Substitutions in a minibinder against ribonuclease P protein component 4

The target is ribonuclease P protein component 4 from the DPANN group: MPGKTRPKKRRYQKKPSSTLSDAKDHIQKLFTQAKKAAKDNPALANRYTTLARKVAMKFKIRLTPEQKRLFCPHCYKFLLPGRNLRVRIHQHRVIYYCLNCKKFWRKPISKKSFKKT

The starting binder, our initial template, is: GDEDDYDIELNIRGKDENGYYKVPVRLSRRATEENIEILEIVLEDLGFSPEQIEEIVRAAREQLRRRQQ

Predicted structure:
Amino acid sequence: MPGKTRPKKRRYQKKPSSTLSDAKDHIQKLFTQAKKAAKDNPALANRYTTLARKVAMKFKIRLTPEQKRLFCPHCYKFLLPGRNLRVRIHQHRVIYYCLNCKKFWRKPISKKSFKKT
Amino acid sequence: GDEDDYDIELNIRGKDENGYYKVPVRLSRRATEENIEILEIVLEDLGFSPEQIEEIVRAAREQLRRRQQ
Repeated sequence: MPGKTRPKKRRYQKKPSSTLSDAKDHIQKLFTQAKKAAKDNPALANRYTTLARKVAMKFKIRLTPEQKRLFCPHCYKFLLPGRNLRVRIHQHRVIYYCLNCKKFWRKPISKKSFKKT
Repeated sequence: GDEDDYDIELNIRGKDENGYYKVPVRLSRRATEENIEILEIVLEDLGFSPEQIEEIVRAAREQLRRRQQ
């Protein structure tokens, strides 16, 4: 009497979760190095930013809001206060201007962050 | 005009020989204390140190106070 073969009990392949964690750590290290380089070597800071974005794209990782505010949303150059960023406050709005590409964007202010009094 | 389209402008200019950034803050005639509170939040988000933020905010408040005389 033929016995019923068990279904293949599993397919094993290397789980990508540790790879994603390593990629996230690498992205953060690149932005940390961009911050360190920005004062004396803006071109190097821009290179670190580009590398961090490429790693994020490769692994389909969304950058955190903290990471996203480090560079221009239009030209992707590292933003260094005192060099390439103008900030204006009008009423309750904050307007950023990139001196590299000359484009504006708005920074949202959280209601929790803004306090009257 | 373009200069009238803000309450506070943070016009960050390059560093001096000692690496110290000059951070001039320009207040329009419509600037208020609420605008300075927002400036403090913006400076924190931009990564300024607490000491730098205190210096910049103090200078902005002094500018505001002088206009009220």

None of these binders has been made or assayed, so all structures and effects on binding are predictions.

Tyr6Gln with Glu9Leu is predicted to weaken binding greatly. In the template, Tyr6 rests against target Arg88, while Glu9, on the binder's first strand, forms salt bridges with target Arg86 and Arg88. Neither replacement holds a steady contact. Releasing these arginines at both positions probably explains the loss, though the two effects cannot be separated.

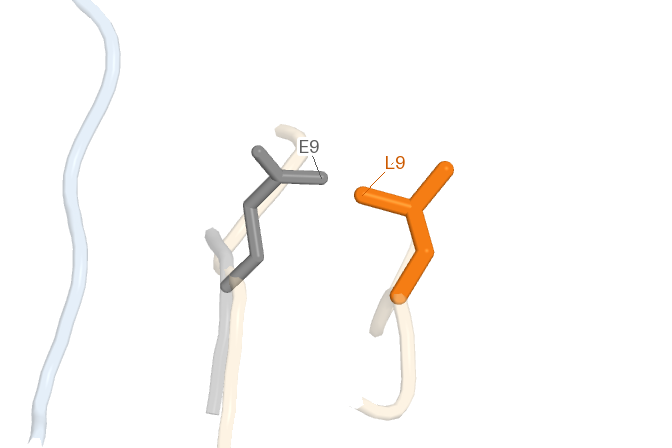
Glu9Leu, with the old binder overlaid on the new pose, the old side chain gray and the new orange; target residues, blue elsewhere, are too distant to draw. Here and below, any dashes link polar atoms that lie close in one sampled model; the discussion ignores those that don't recur across predictions.

Computed binding falls steeply with Asp7Asn, Ile8Met, Asn35Leu and Ile41Leu. Binder residues 7 and 8 normally pair with the backbone of target Ile89, while the helix residues Asn35 and Ile41 meet target Gln91 and Ser113. Leucine cannot supply Asn35's side-chain hydrogen bond, but the variant has no reliable placement, so the cause stays uncertain.

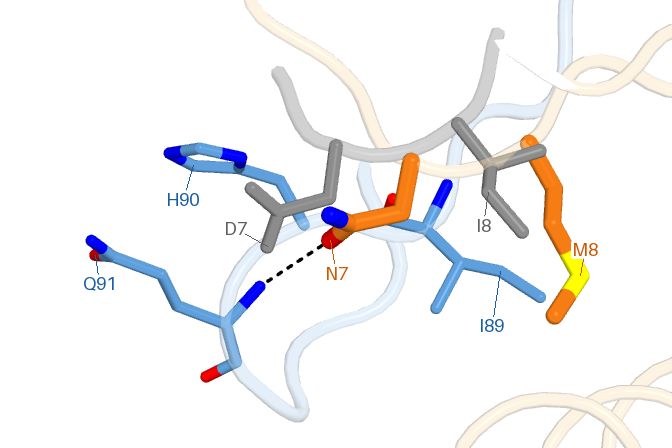
Asp7Asn and Ile8Met beside target Ile89, His90 and Gln91.

The combination of Asp7Asn, Leu10Phe, Leu39Tyr and Leu46Met is predicted to be strongly deleterious. The template's three leucines lie against target Val87, Ile89 and Pro81, respectively. Aromatic rings may crowd this hydrophobic surface, although without a trustworthy model of the complex that is only a guess.

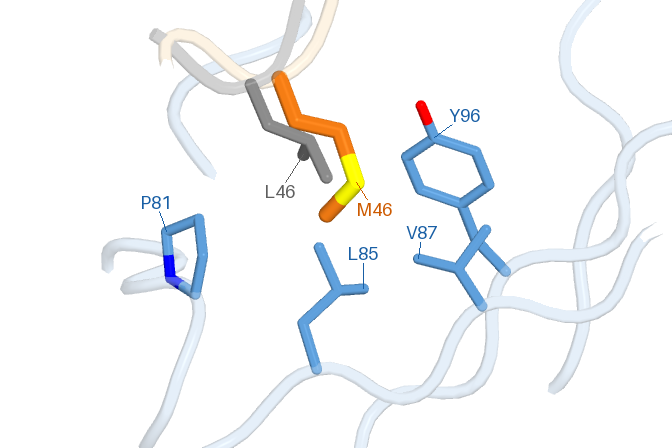
Leu46Met, overlaid on the earlier pose, with target Pro81, Leu85, Val87 and Tyr96.

With Tyr6Asn and Asp7Tyr, computed binding goes down. Asn6 leaves target Arg88 to bond with the backbone of Gln91. Tyr7 leans on target Arg88 and His90 but gives up the backbone pairing with Ile89. The strand's beginning seems to rearrange at the expense of its regular pairing.

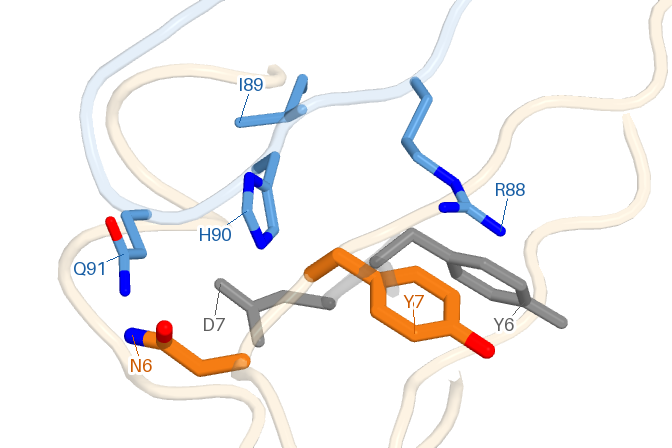
Asp7Tyr and Tyr6Asn along target Arg88 to Gln91.

A variant carrying Tyr6Asn, Ile12Ser and Leu46Phe is predicted to weaken binding. Asn6 stays against target Arg88, and Phe46 extends beyond target Pro81 to Leu79, Leu85 and Tyr96. However, Ser12 loses the hold isoleucine has on that proline, and binder Asp45 loses its salt bridge to target Lys107. The ring's wider reach apparently does not compensate.

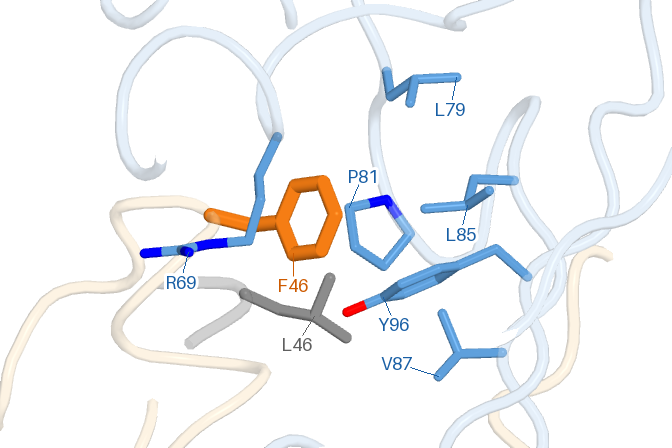
Leu46Phe among target Leu79, Pro81, Leu85 and Tyr96.

Together, Asp7Asn, Glu9Leu, Asn35His and Asp45Glu are predicted to be beneficial, and this variant becomes the template. Asn7 preserves the aspartate's contacts. His35 keeps the hydrogen bond to target Gln91 and adds packing there, while the longer Glu45 trades target Lys107 for Arg69 and hydrogen bonds to Ser110. The backbones of binder Asp4 and Asp5 also engage target His90 and Arg88. Leu9 forfeits the arginine salt bridges, so these appear dispensable in this setting.

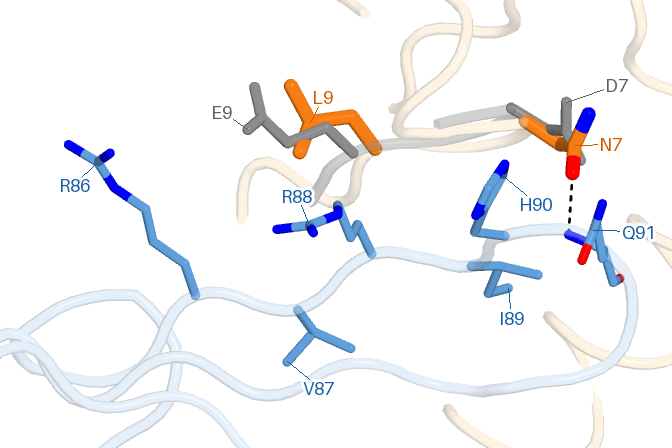
Asp7Asn and Glu9Leu along target Arg86 to Gln91.

Leu10Phe, Ile38Val and Glu45Trp send computed binding sharply down. In the template, Leu10 and Ile38 both touch target Ile89, one from the strand and one from the helix. Resizing them may spoil that fit, and tryptophan is a poor mimic of Glu45 at target Ser110. The variant cannot be positioned well enough to check.

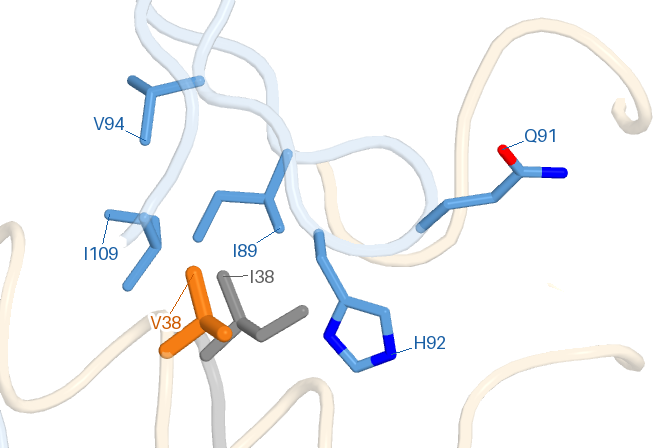
Ile38Val near target Ile89, His92, Val94 and Ile109.

Introducing Tyr6Phe, Ile8Asn, Leu9Ile and Glu34Gln is predicted to be highly deleterious. No dependable binding mode emerges. I suspect Ile8Asn, which puts a polar amide where isoleucine covers target Ile89, but the change at binder Glu34 could also disturb its hydrogen bond to target His92.

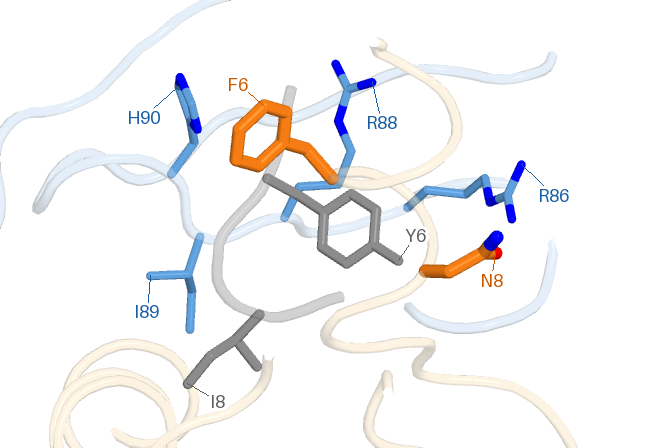
Tyr6Phe and Ile8Asn with target Arg86, Arg88, Ile89 and His90.

Asn7Ser, Leu10Ile, Ile12Leu and Glu34Asp are predicted to weaken binding severely. The strand pairing survives and Leu12 keeps the old contacts, but Ser7 lets go of target His90 and Gln91, Ile10 of target Ile89, and Asp34 of target His92. The backbone bonds from binder residues 4 and 5 also disappear. Conservative chemistry seems insufficient when side-chain length and branching change.

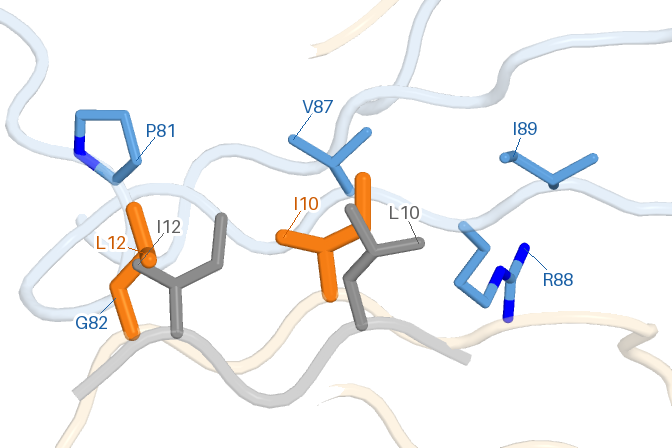
Leu10Ile and Ile12Leu beside target Pro81, Gly82, Val87 and Ile89.

For Asp4Gly with Gly47Glu, computed binding goes up, and both loop substitutions join the template. Gly4 drops the backbone bond to target His90, but binder Asp5 now settles against that histidine. Glu47 forms a salt bridge with target Lys35, where glycine had no lasting contact. That charge pair plausibly contributes, although it is never examined alone.

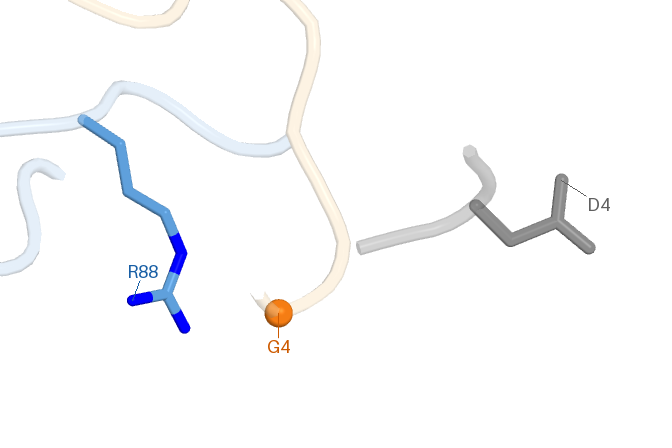
Asp4Gly near target Arg88, with the old binder overlaid on the new pose.

Pairing Asp5Asn with Ile12Pro is predicted to be deleterious. Asn5 retains its contacts with target Arg88 and His90. Pro12, in the loop after the first strand, leaves target Pro81, keeps Gly82 and gains Arg83, Leu85, Arg86 and Leu99, while binder Leu10 slips off target Ile89. The contacts give no clear explanation, though removing a negative charge near Arg88 may be costly.

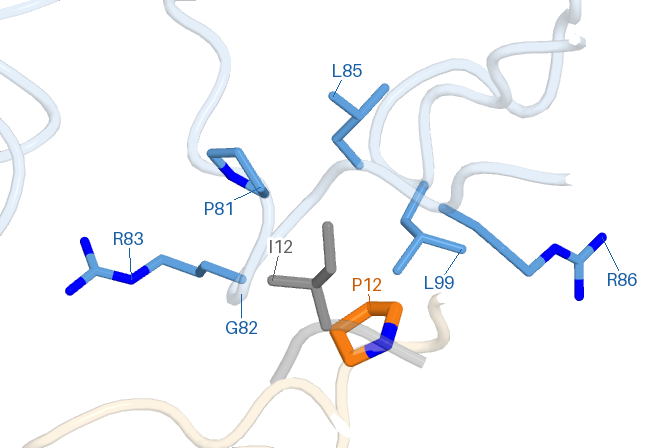
Ile12Pro with target Pro81, Gly82, Leu85 and Leu99, the old binder superposed on the new pose.

Computed binding also drops below the template's with Asp5Asn, Ile12Pro and Glu44Arg. Asn5 and Pro12 behave as before, and binder Ile38 loses target Ile109. Helix position 44 has no stable partner with either charge, so the reversal offers no evident compensation.

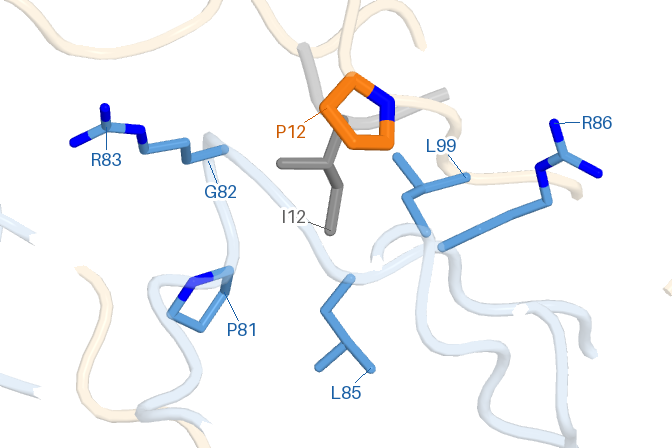
Ile12Pro near target Gly82, Arg83 and Arg86, with the old binder superposed on the new pose.

Glu3Asn, Leu9Thr and Arg13Ala bring a large decrease in computed binding. All three original residues only graze the target, and Thr9 actually sits more firmly against target Arg88. The damage may be indirect, since binder Asp5 releases target Arg88 and His90, and binder Leu10 releases target Ile89.

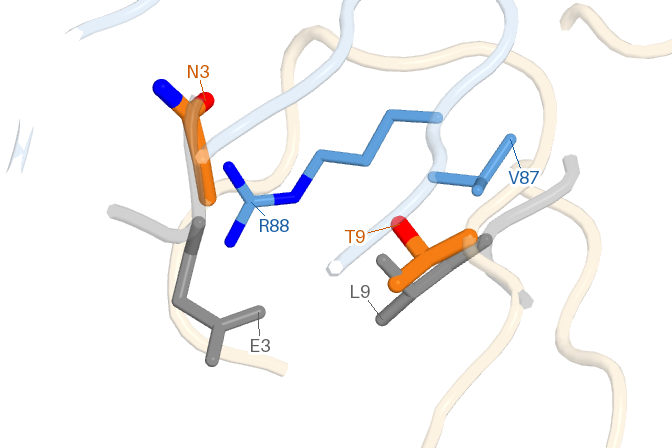
Leu9Thr and Glu3Asn beside target Val87 and Arg88.

The variant with Tyr6Phe, Arg13Glu, Glu37Arg and Ile38Val is predicted to weaken binding markedly. Phe6 still meets target Arg88, Glu13 remains peripheral, and Arg37 gains a hydrogen bond to the backbone of target Phe114. But the smaller Val38 no longer reaches target His92, and binder Glu34 loses its hydrogen bond there. Loosening around that histidine is a reasonable suspect.

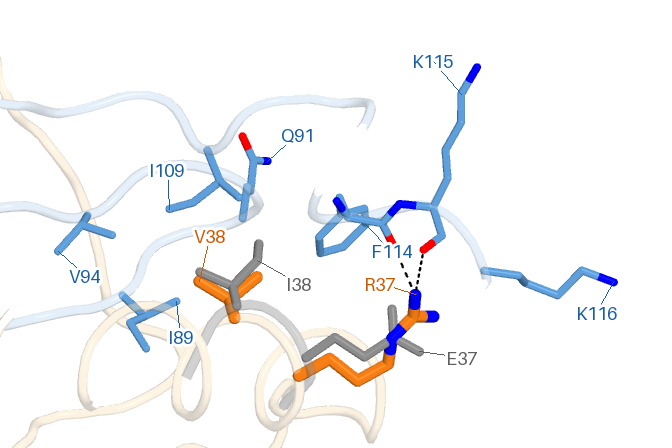
Ile38Val and Glu37Arg with target Ile89, Ile109 and Phe114.

Gly1Trp, Gly4Asp and Ile38Tyr are predicted to be roughly neutral, so the template stays. Trp1 lies against target Arg88, Asp4 recovers its backbone bond to target His90, and Tyr38 holds target Ile89, His92 and Ile109 while losing Phe114. Binder Glu34 and His35 lose their hydrogen bonds, so gains and losses may cancel.

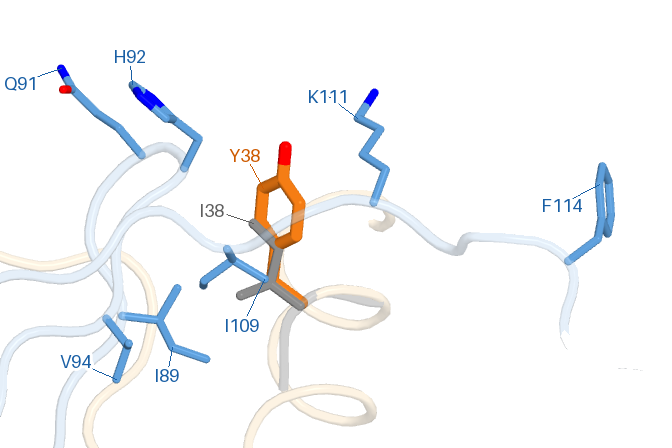
Ile38Tyr among target Ile89, His92, Ile109 and Phe114.

Combining Glu3Ser, Ile12Pro and Lys15Ile is predicted to strengthen binding, and all three are kept. Ser3 gives up only a marginal contact with target Arg88. Ile15, on the second strand, nestles against target Lys39, which the previously unengaged lysine might have repelled. Pro12 makes its broad contacts again, and binder Leu9 and Asn11 engage target Arg86. Since the same proline contacts occur in weaker variants, the difference probably lies in Ile15, Ser3 or the retained Asp5.

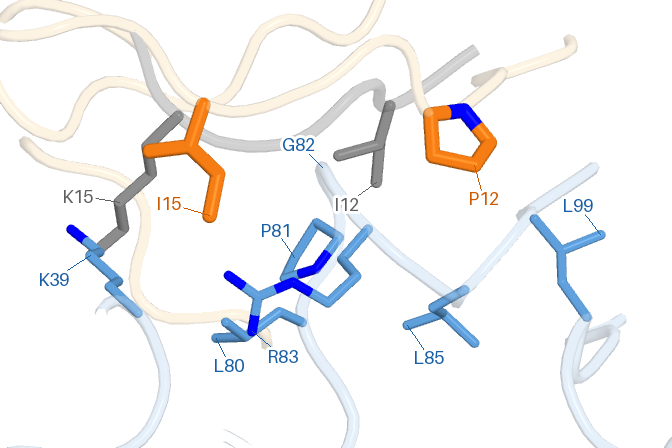
Ile12Pro and Lys15Ile with target Lys39, Gly82, Arg83 and Leu99, the old binder overlaid on the new pose.

This variant is the best overall and is predicted to bind far better than the starting design. It carries Glu3Ser, Asp4Gly, Asp7Asn, Glu9Leu, Ile12Pro, Lys15Ile, Asn35His, Asp45Glu and Gly47Glu.

Its sequence is: GDSGDYNILLNPRGIDENGYYKVPVRLSRRATEEHIEILEIVLEELEFSPEQIEEIVRAAREQLRRRQQ

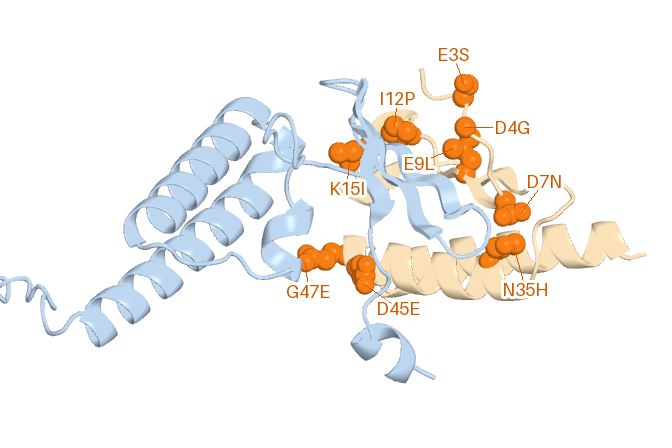
The final complex, with the target pale blue, the binder pale orange and side chains that differ from the start as orange spheres.

The predictions favor a binder whose strand, at positions 7 to 10, pairs with the backbone of target Val87 and Ile89. Asn or Asp suits binder position 7, reaching target His90 and Gln91, and aliphatic Ile8 and Leu10 suit the adjoining hydrophobic surface. On the binder's helix, Ile38, Leu39 and Val42 cover target Ile89, Val94 and Ile109, while Glu34 and His35 supply hydrogen bonds to target His92 and Gln91. Binder Tyr21, Leu46 and Phe48 provide hydrophobic cover for target Pro81.

Around this core, the favored binder has acidic residues at 2, 5, 45 and 47 near basic target side chains, and Pro12 accompanied by a nonpolar residue at 15. The predictions disfavor variants with aromatics at 7 or 10, a polar residue at 8, shorter side chains at 34 or 38, or asparagine at 5. Because the substitutions come in groups, each of these preferences is an inference that may depend on its neighbors.